# Nanobody variants against a Bet v I/major latex protein domain

The target was a Bet v I/major latex protein domain-containing protein from Pentapetalae.

Target sequence: MAEETQPRWEGKATAELKGPTPDQVWPFLADFCNVHKVFPAVDTCCRIDGVQGQPGLIRYCTSTALGDDSDPSKLKWANERLLMMDPSKKCFSYEVLDNNMGFKNYVATVRVMPMNDEDGKMRGCMIEWSFVSNPVEGWGLQDLSSLIDISVQSMAKKIENAIQEASG

Starting nanobody: EVQLVESGGGLVQPGGSLRLSCAASGFTFSKKSMSWVRQAPGKGLEWIGRIRSDGKTYYNPSLQSLVTISRDNSKNTLYLQMNSLRAEDTATYYCARFSWKDNKFTIYWGQGTTVTVSS

The predicted pose of the binder on its target:
């Protein structure tokens, strides 16, 4: 029996941080329930259940998605569950659970990777934020991808600045 | 149809100031939040900030000291004031409206105006 499915959505955003090492950047990303402090598409975030850094940790996030609604009854929200976190690989993934934004079977993976020159010497690092999802009702893939790109670029710059301030 | 047209870009020396404008049409501007976003050559999209219909502003914390967003609802115009410009502020600057309507999310973009900070 052939199963009728719509193509799944996939996307990826990358941002470069010149200077910082992955070890310096990772703590900002690993702080799962404080994502709102670095990710501008998320307005508030708090822990609902689970243990920091362990699979099963759930965060509750709210967002206006940088949008034009000031009405509290139109606030967007999601519960998100940590699926895995590997500090040695500087990688974690999470899924979106209940939400009012139309996400279904949405999984994101976040990685920090060294950025090396031709001689193999590290000159910074790169954050990669990728997702796989069923098509999101009420969204275009390009609009979702742009929102994620905007957020990842802003996050990288904020982390880069925070590290520079600590060193000087 | 929604139209956003930026203007005011150009060449400016480091330390200089520049005011960008965005003329809006095709929607009730006075009732909508508006945003500025920039993109440096070869880089991704960087959100600058947002101003609500009531005038309340929200800024990218890394840019907050350098920019001021304002609006003139009688002229359907959004503004971005930039001060103490640096070479790293060289980018194309976009006026944008991030819109939720009937569970549909859409980003409306202007065509952009280019700012070059160079001596």
């Amino acid at each position: 029996m052939a199963e009728e499915t719509q193509p799944r959505w996939e996307g990826k955003a990358t941002a470069e941080l010149k200077g910082p090492t992955p070890d310096q950047v990772w703590p900002f990303l690993a702080d799962f329930c404080n994502v709102h402090k670095v990710f501008p598409a998320v307005d508030t975030c708090c822990r609902i259940d689970g243990v920091q850094g362990q699979p099963g940790l759930i965060r509750y996030c709210t967002s206006t998605a940088l949008g034009d609604d000031s009405d509290p009854s139109k606030l967007k929200w999601a519960n998100e569950r940590l699926l895995m976190m590997d500090p040695s690989k500087k990688c974690f993934s999470y899924e979106v659970l209940d939400n009012n934004m139309g996400f279904k079977n949405y999984v994101a993976t976040v990685r920090v990777m060294p950025m090396n020159d031709e001689d193999g010497k590290m000159r910074g690092c790169m954050i990669e934020w990728s997702f796989v999802s069923n098509p999101v009702e009420g969204w275009g893939l390009q609009d979702l991808s742009s929102l994620i790109d905007i957020s990842v670029q802003s996050m990288a710059k904020k982390i880069e600045n925070a590290i520079q301030e600590a060193s000087g | 149809e929604v139209q956003l047209v930026e203007s005011g870009g150009g060449l400016v020396q480091p330390g200089g100031s520049l005011r960008l404008s965005c003329a809006a049409s095709g929607f009730t501007f006075s009732k909508k939040s508006m945003s500025w976003v920039r993109q440096a050559p070869g880089k991704g999209l960087e959100w600058i900030g947002r101003i609500r219909s009531d005038g309340k502003t929200y800024y990218n914390p890394s840019l907050q000291s350098l920019v001021t967003i304002s609006r003139d609802n009688s002229k359907n115009t959004l503004y971005l004031q930039m001060n103490s410009l640096r070479a790293e502020d060289t980018a194309t600057y976009y006026c944008a409206r991030f819109s939720w309507k009937d569970n549909k999310f859409t980003i409306y973009w202007g065509q952009g105006t280019t700012v070059t900070v160079s001596s």

The site comprised a target helix carrying Asp143, Leu147 and Ile150, loops around Leu66 and Trp139, and the strand residue Lys76. The starting binder met it with Phe98, Trp100 and Phe105 of CDR3, along with CDR2 and framework residues such as Leu45 and Trp47.

Structures and changes in binding were both computed, with nothing measured at the bench. Numbering is sequential along each chain and follows no antibody scheme. Each step mutated the template, the best binder so far, and was compared with it.

## Step 1: Arg97Gln, Trp100Lys and Lys104Phe

All three mutations lay in CDR3. Trp100 had rested against target Ala65, Lys76, Met101 and Trp139, and Lys104 against Gly138, while Arg97 had no lasting partner. The variant came out far behind in the prediction and was dropped. It could not be placed reliably on the target. Putting a charge where a well-packed ring had been was a likely cause, though no mutation was isolated.

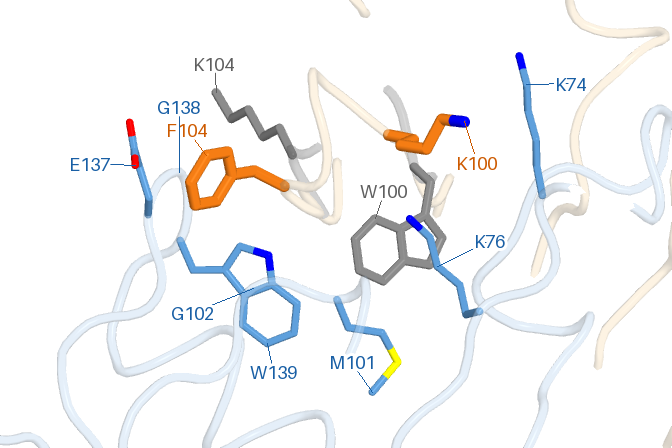
Trp100Lys and Lys104Phe near target Lys76, Gly138 and Trp139, with old side chains gray, new ones orange and target residues blue. The close-ups each come from a single predicted structure, whose polar contacts are dashed; only those that persist from model to model count as bonds in the text.

## Step 2: Lys32His

In CDR1, Lys32 had only grazed target Asp68. Histidine left predicted binding about the same, and the template stood. His32 formed a hydrogen bond to Asp68, which may have been worth little more than a nearby positive charge.

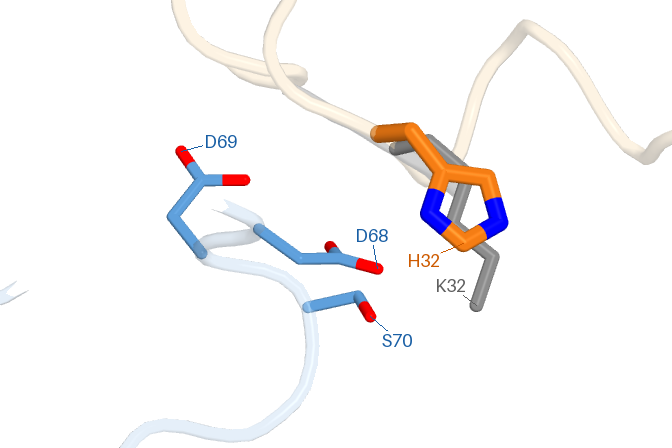
Lys32His beside target Asp68, Asp69 and Ser70.

## Step 3: Arg50Trp

Arg50 of CDR2 had hydrogen-bonded to target Thr64 and the backbone of Gly67. Tryptophan was expected to hurt badly and was not kept. Its ring lay against Thr64 and Ala65 without those bonds. Binder Trp100 lost its contact with Ala65, although Ile107 gained a backbone hydrogen bond to target Asp143. The rigid, bulky ring probably fitted this loop poorly.

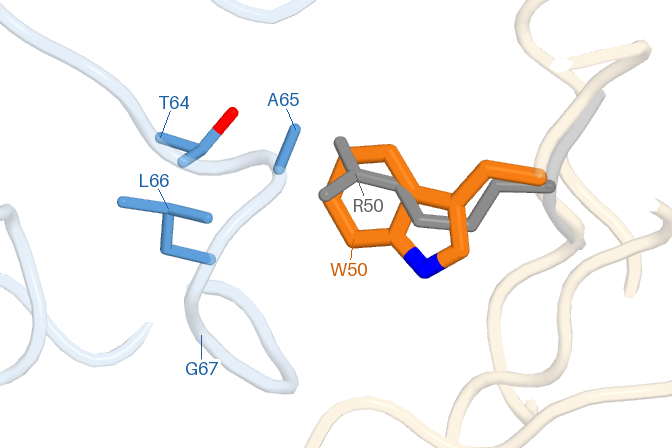
Arg50Trp with target Thr64, Ala65, Leu66 and Gly67.

## Step 4: Ser33Arg

The short Ser33 of CDR1 had scarcely reached target Gly67 and Asp68. Arginine came out ahead in the prediction and entered the template. It hydrogen-bonded to the backbone of target Thr64, Ala65 and Gly67, suggesting that a long side chain with several donors suited the loop's carbonyls. Elsewhere, the backbone of binder Ile107 bonded to target Asp143, while Phe98 lost its packing with target Leu66, and Trp100 with Ala65.

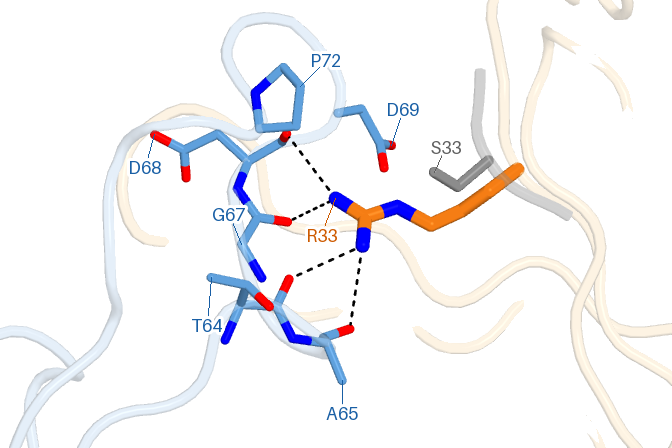
Ser33Arg beside target Thr64, Ala65, Gly67 and Asp68.

## Step 5: Lys32Tyr, Trp100Pro and Thr106Leu

Trp100 had contacted target Lys76, Met101 and Trp139, whereas Lys32 merely brushed Asp69, and Thr106 of CDR3 brushed Asp143. In the prediction this combination fell far behind, leaving the template unchanged. No dependable binding geometry emerged. Proline both removes the aromatic surface and restricts the backbone, so it may have distorted CDR3, but the other two mutations could have contributed.

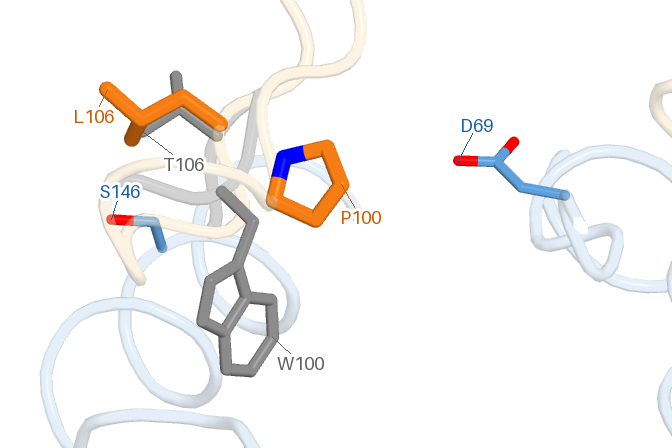
Trp100Pro and Thr106Leu with target Asp69 and Ser146, the old binder laid onto the new pose.

## Step 6: Lys56Arg, Tyr58Asn and Thr106Arg

Lys56 and Tyr58 of CDR2 had no consistent contact with the target, and Thr106 only just met Asp143. Together the mutations were expected to help, and all three were carried forward. Arg56 and Asn58 remained without partners and Arg106 still only skimmed Asp143, but binder Arg97 gained a salt bridge to target Asp68. Added positive charge may have suited this acidic site, although the contacts did not show which mutation mattered.

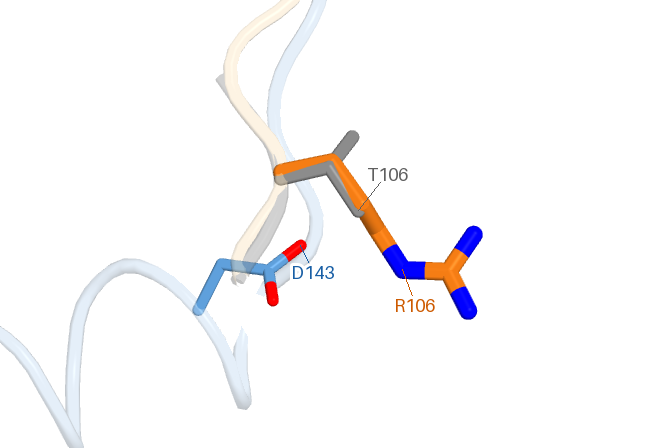
Thr106Arg next to target Asp143.

## Step 7: Arg33Lys and Arg52Lys

In this template, Arg33 bonded to the backbone of target Gly67 and lay against Asp69 in a salt bridge. Arg52 of CDR2 lightly touched Asp69. The two lysines came out level in the prediction and were not adopted. Lys33 kept the Gly67 bond but not the Asp69 contacts, and the bridge from binder Arg97 to Asp68 disappeared. Those salt bridges apparently contributed little.

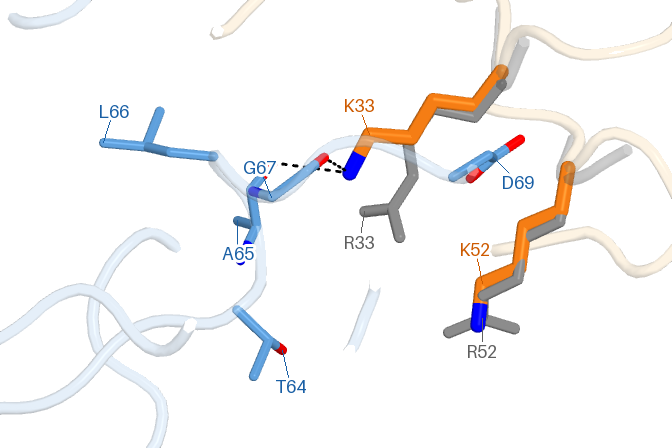
Arg33Lys and Arg52Lys near target Thr64, Gly67 and Asp69.

## Step 8: Arg33Ser, Trp100Ile and Arg106Thr

Arg33 had engaged target Gly67 and Asp69, Arg106 had grazed Asp143, and Trp100 had sat among Leu66, Lys76, Met101 and Trp139. The set was expected to hurt severely and was discarded. Its placement on the target was uncertain. Isoleucine is hydrophobic but lacks a flat ring, which may have mattered, though its effect could not be separated from the loss of two arginines.

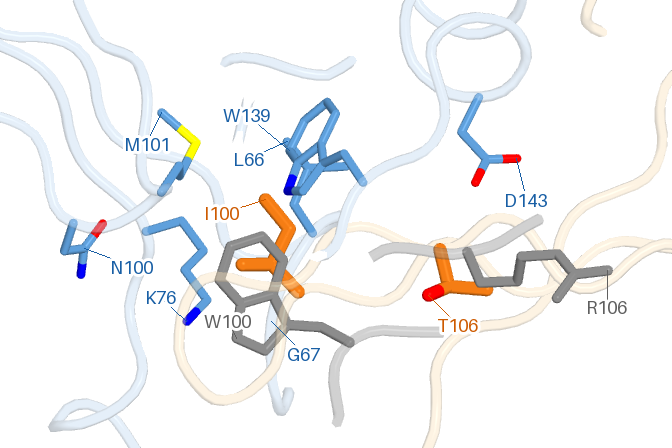
Trp100Ile and Arg106Thr with target Leu66, Lys76, Trp139 and Asp143.

## Step 9: Ser53Arg and Lys104His

Ser53 of CDR2 had nestled against target Asp69, hydrogen-bonding through both backbone and side chain, and Lys104 had leaned on Gly138. The prediction hardly moved, so the template stayed. Arg53 made only glancing contact with Asp69, while His104 preserved the Gly138 packing. Charge attraction may have offset the lost hydrogen bonds.

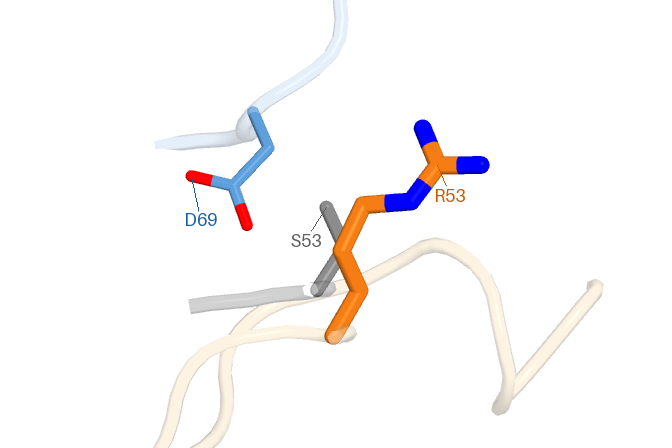
Ser53Arg beside target Asp69.

## Step 10: Arg50Val

By this stage, binder Arg50 no longer held any regular contact with the target. Valine was expected neither to help nor to hurt and was not retained. It found no partner either, suggesting that this template did not need a long or charged side chain here.

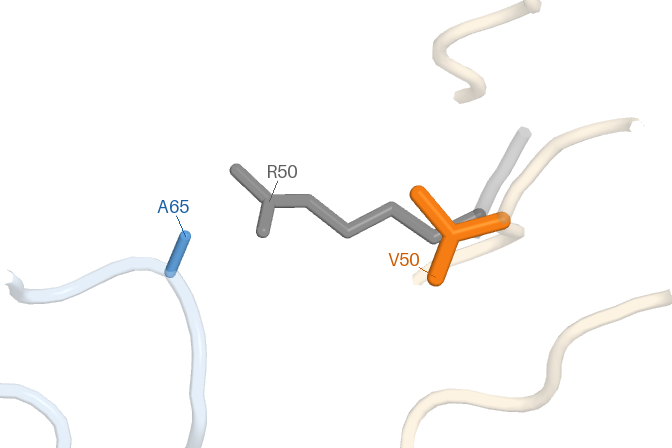
Arg50Val near target Ala65.

## Step 11: Phe105Trp

Phe105 of CDR3 had fitted among target Leu66, Trp139, Asp143 and Leu147, with a hydrogen bond between its backbone and that of Gly138. This single mutation came out far behind in the prediction, and phenylalanine stayed. The complex no longer had a reliable arrangement. Since tryptophan is also aromatic and hydrophobic, the likely problem was a larger ring in a space that closely matched phenylalanine.

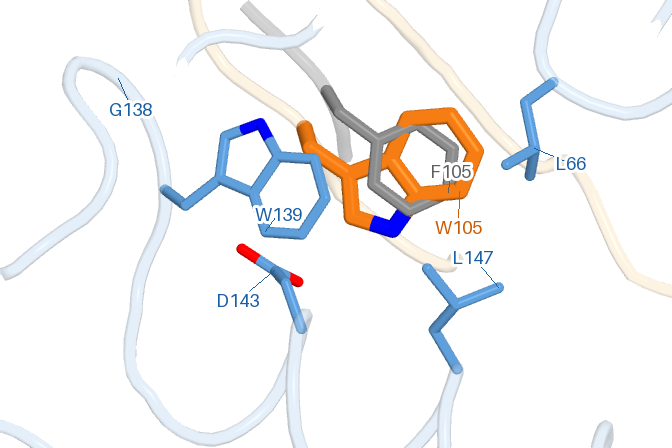
Phe105Trp among target Leu66, Gly138, Trp139, Asp143 and Leu147.

## Step 12: Lys104Arg

Binder Lys104 had lain against target Gly138. With arginine, predicted binding was essentially unchanged, and the template kept lysine. Arg104 made the same contact, as histidine had, so this position probably supplied general surface contact with little need for a particular end group.

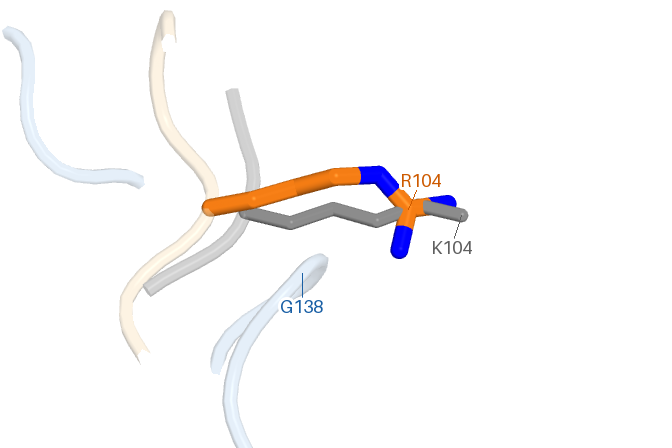
Lys104Arg beside target Gly138.

## Step 13: Arg50Lys

Arg50, still without a steady partner on the target, was exchanged for another basic residue. The variant tied with the template in the prediction and did not replace it. Lys50 just reached target Ala65. Like valine, it seemed to be tolerated at a position that now did little.

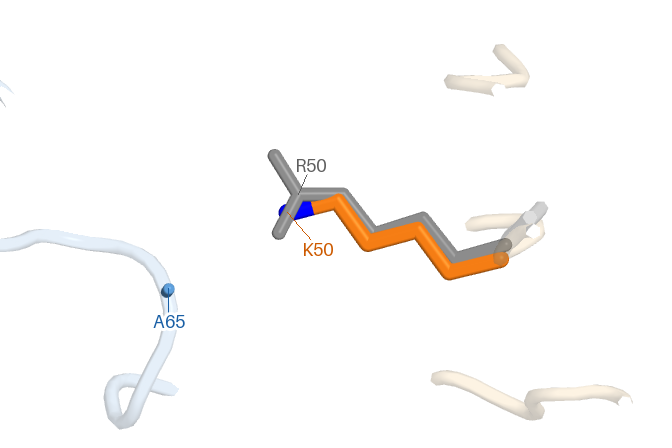
Arg50Lys near target Ala65.

## Step 14: Arg50Lys and Ile107Asn

Arg50 had no lasting contact, while Ile107 of CDR3 hydrogen-bonded through its backbone to target Asp143. The pair was expected to hurt greatly and was set aside. No trustworthy pose was obtained. Because Arg50Lys alone had been neutral, the loss pointed to Ile107Asn. A backbone bond did not explain this sensitivity, but the branched, nonpolar side chain may have supported the shape of CDR3.

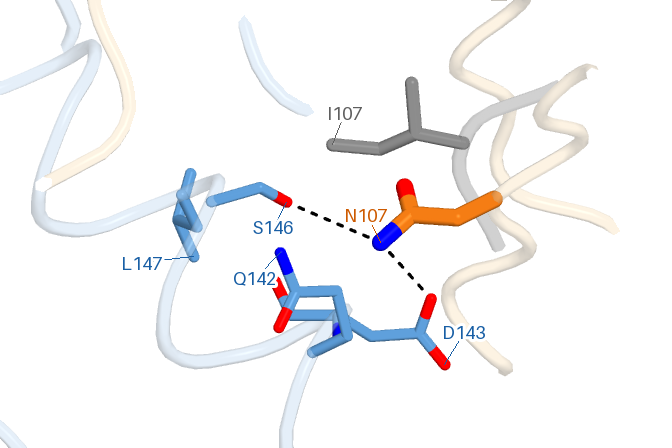
Ile107Asn with target Gln142, Asp143, Ser146 and Leu147.

## Step 15: Arg33Ser and Trp100Tyr

Arg33 had bonded to the backbone of target Gly67 and paired with Asp69, and Trp100 had contacted Leu66, Lys76, Met101 and Trp139. The variant came out ahead in the prediction and became the template. Ser33 hydrogen-bonded to Asp69, and Tyr100 retained all of tryptophan's partners except Met101. A smaller aromatic ring may have fitted more comfortably. The earlier advantage of arginine over serine made tyrosine the likelier source of the gain, but it was not tested alone.

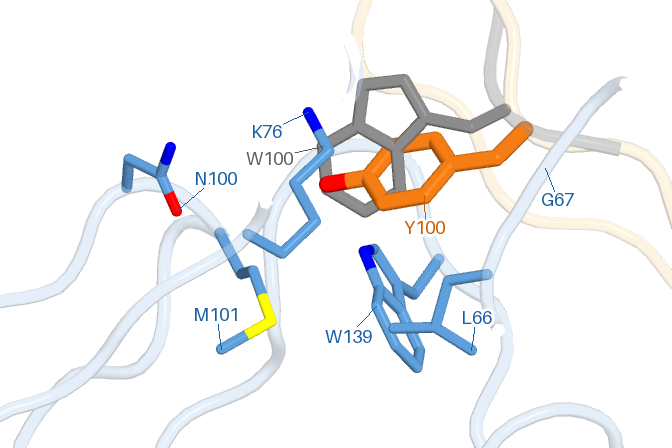
Trp100Tyr among target Leu66, Lys76, Met101 and Trp139.

## Step 16: Tyr100Ser, Phe105Asp and Ile107His

Tyr100 had rested on target Leu66, Lys76 and Trp139. Phe105 had contacted Leu66, Gly138, Trp139, Asp143 and Leu147, and the Ile107 backbone had bonded to Asp143. The prediction put this variant far behind, and it was rejected. It had no well-defined position on the target. Removing both rings probably stripped out the central packing, and Asp105 may also have been repelled by target Asp143.

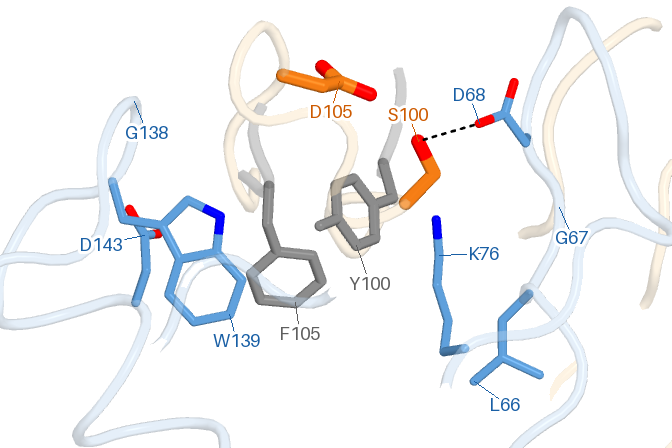
Tyr100Ser and Phe105Asp with target Leu66, Lys76, Trp139 and Asp143.

## Step 17: Lys32His, Tyr100Lys and Ile107Lys

Lys32 now formed a salt bridge with target Asp68, Tyr100 lay against Leu66, Lys76 and Trp139, and Ile107 kept its backbone bond to Asp143. These mutations were expected to hurt heavily, and none was kept. The resulting pose was too uncertain to interpret. Lys32His had been neutral in an earlier template, so suspicion fell on the two new lysines, one of which would have put a positive charge near target Lys76.

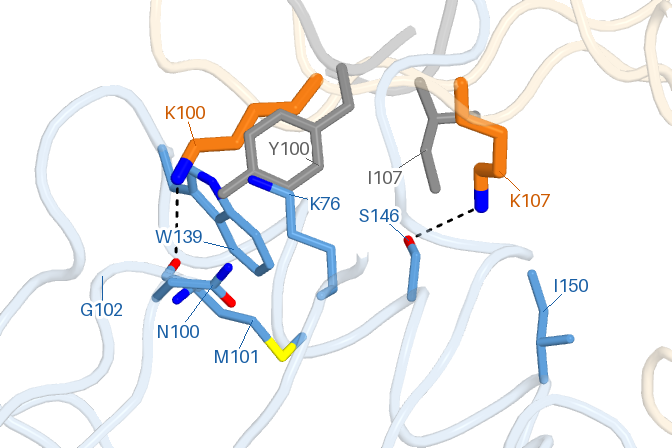
Tyr100Lys and Ile107Lys with target Lys76, Trp139, Ser146 and Ile150.

## The final design

The best design was the template from step 15, which came out far ahead of the start in the prediction and had a confidently modelled interface. It carried Lys56Arg, Tyr58Asn, Trp100Tyr and Thr106Arg, with position 33 back at serine.

Final sequence: EVQLVESGGGLVQPGGSLRLSCAASGFTFSKKSMSWVRQAPGKGLEWIGRIRSDGRTNYNPSLQSLVTISRDNSKNTLYLQMNSLRAEDTATYYCARFSYKDNKFRIYWGQGTTVTVSS

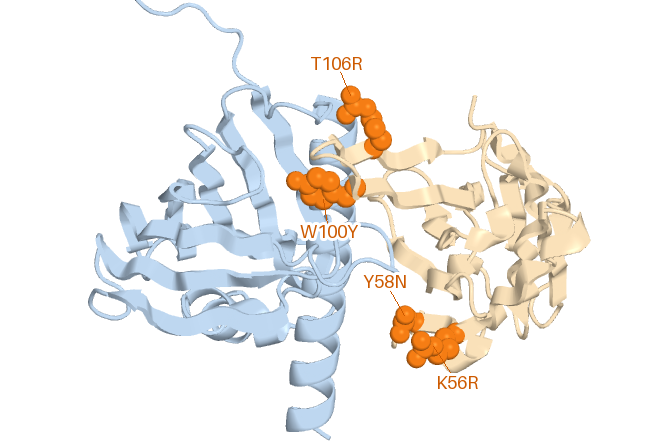
The whole final complex, with the target pale blue, the binder pale orange and side chains that differ from the start as orange spheres.

## What the target wanted from a binder

The predictions favored two CDR3 aromatics against target Leu66 and Trp139. Binder position 100 did best with tyrosine and also accepted tryptophan. Position 105 favored phenylalanine, which also reached target Leu147 and bonded to the Gly138 backbone. Ile107 appeared worth preserving, perhaps for loop shape. Binder Phe98 and Leu45 covered target Ile150, and Lys43 paired with Glu16, though these positions were never varied.

Around that center, the predictions favored basic or hydrogen-bonding side chains facing the target's aspartates. In the final model, binder Lys32 paired with Asp68, Ser33 bonded to Asp69, and Arg106 bridged to Asp143 while bonding to the Gly138 backbone. Binder positions 32, 52, 53 and 104 tolerated some substitution, as did position 50 once it had lost its contacts.

The predictions argued against tryptophan at position 105 and, in the starting design, at position 50. Every variant with a nonaromatic residue at 100 or 105, or a polar or charged one at 107, also came out far behind, although each of those carried more than one mutation.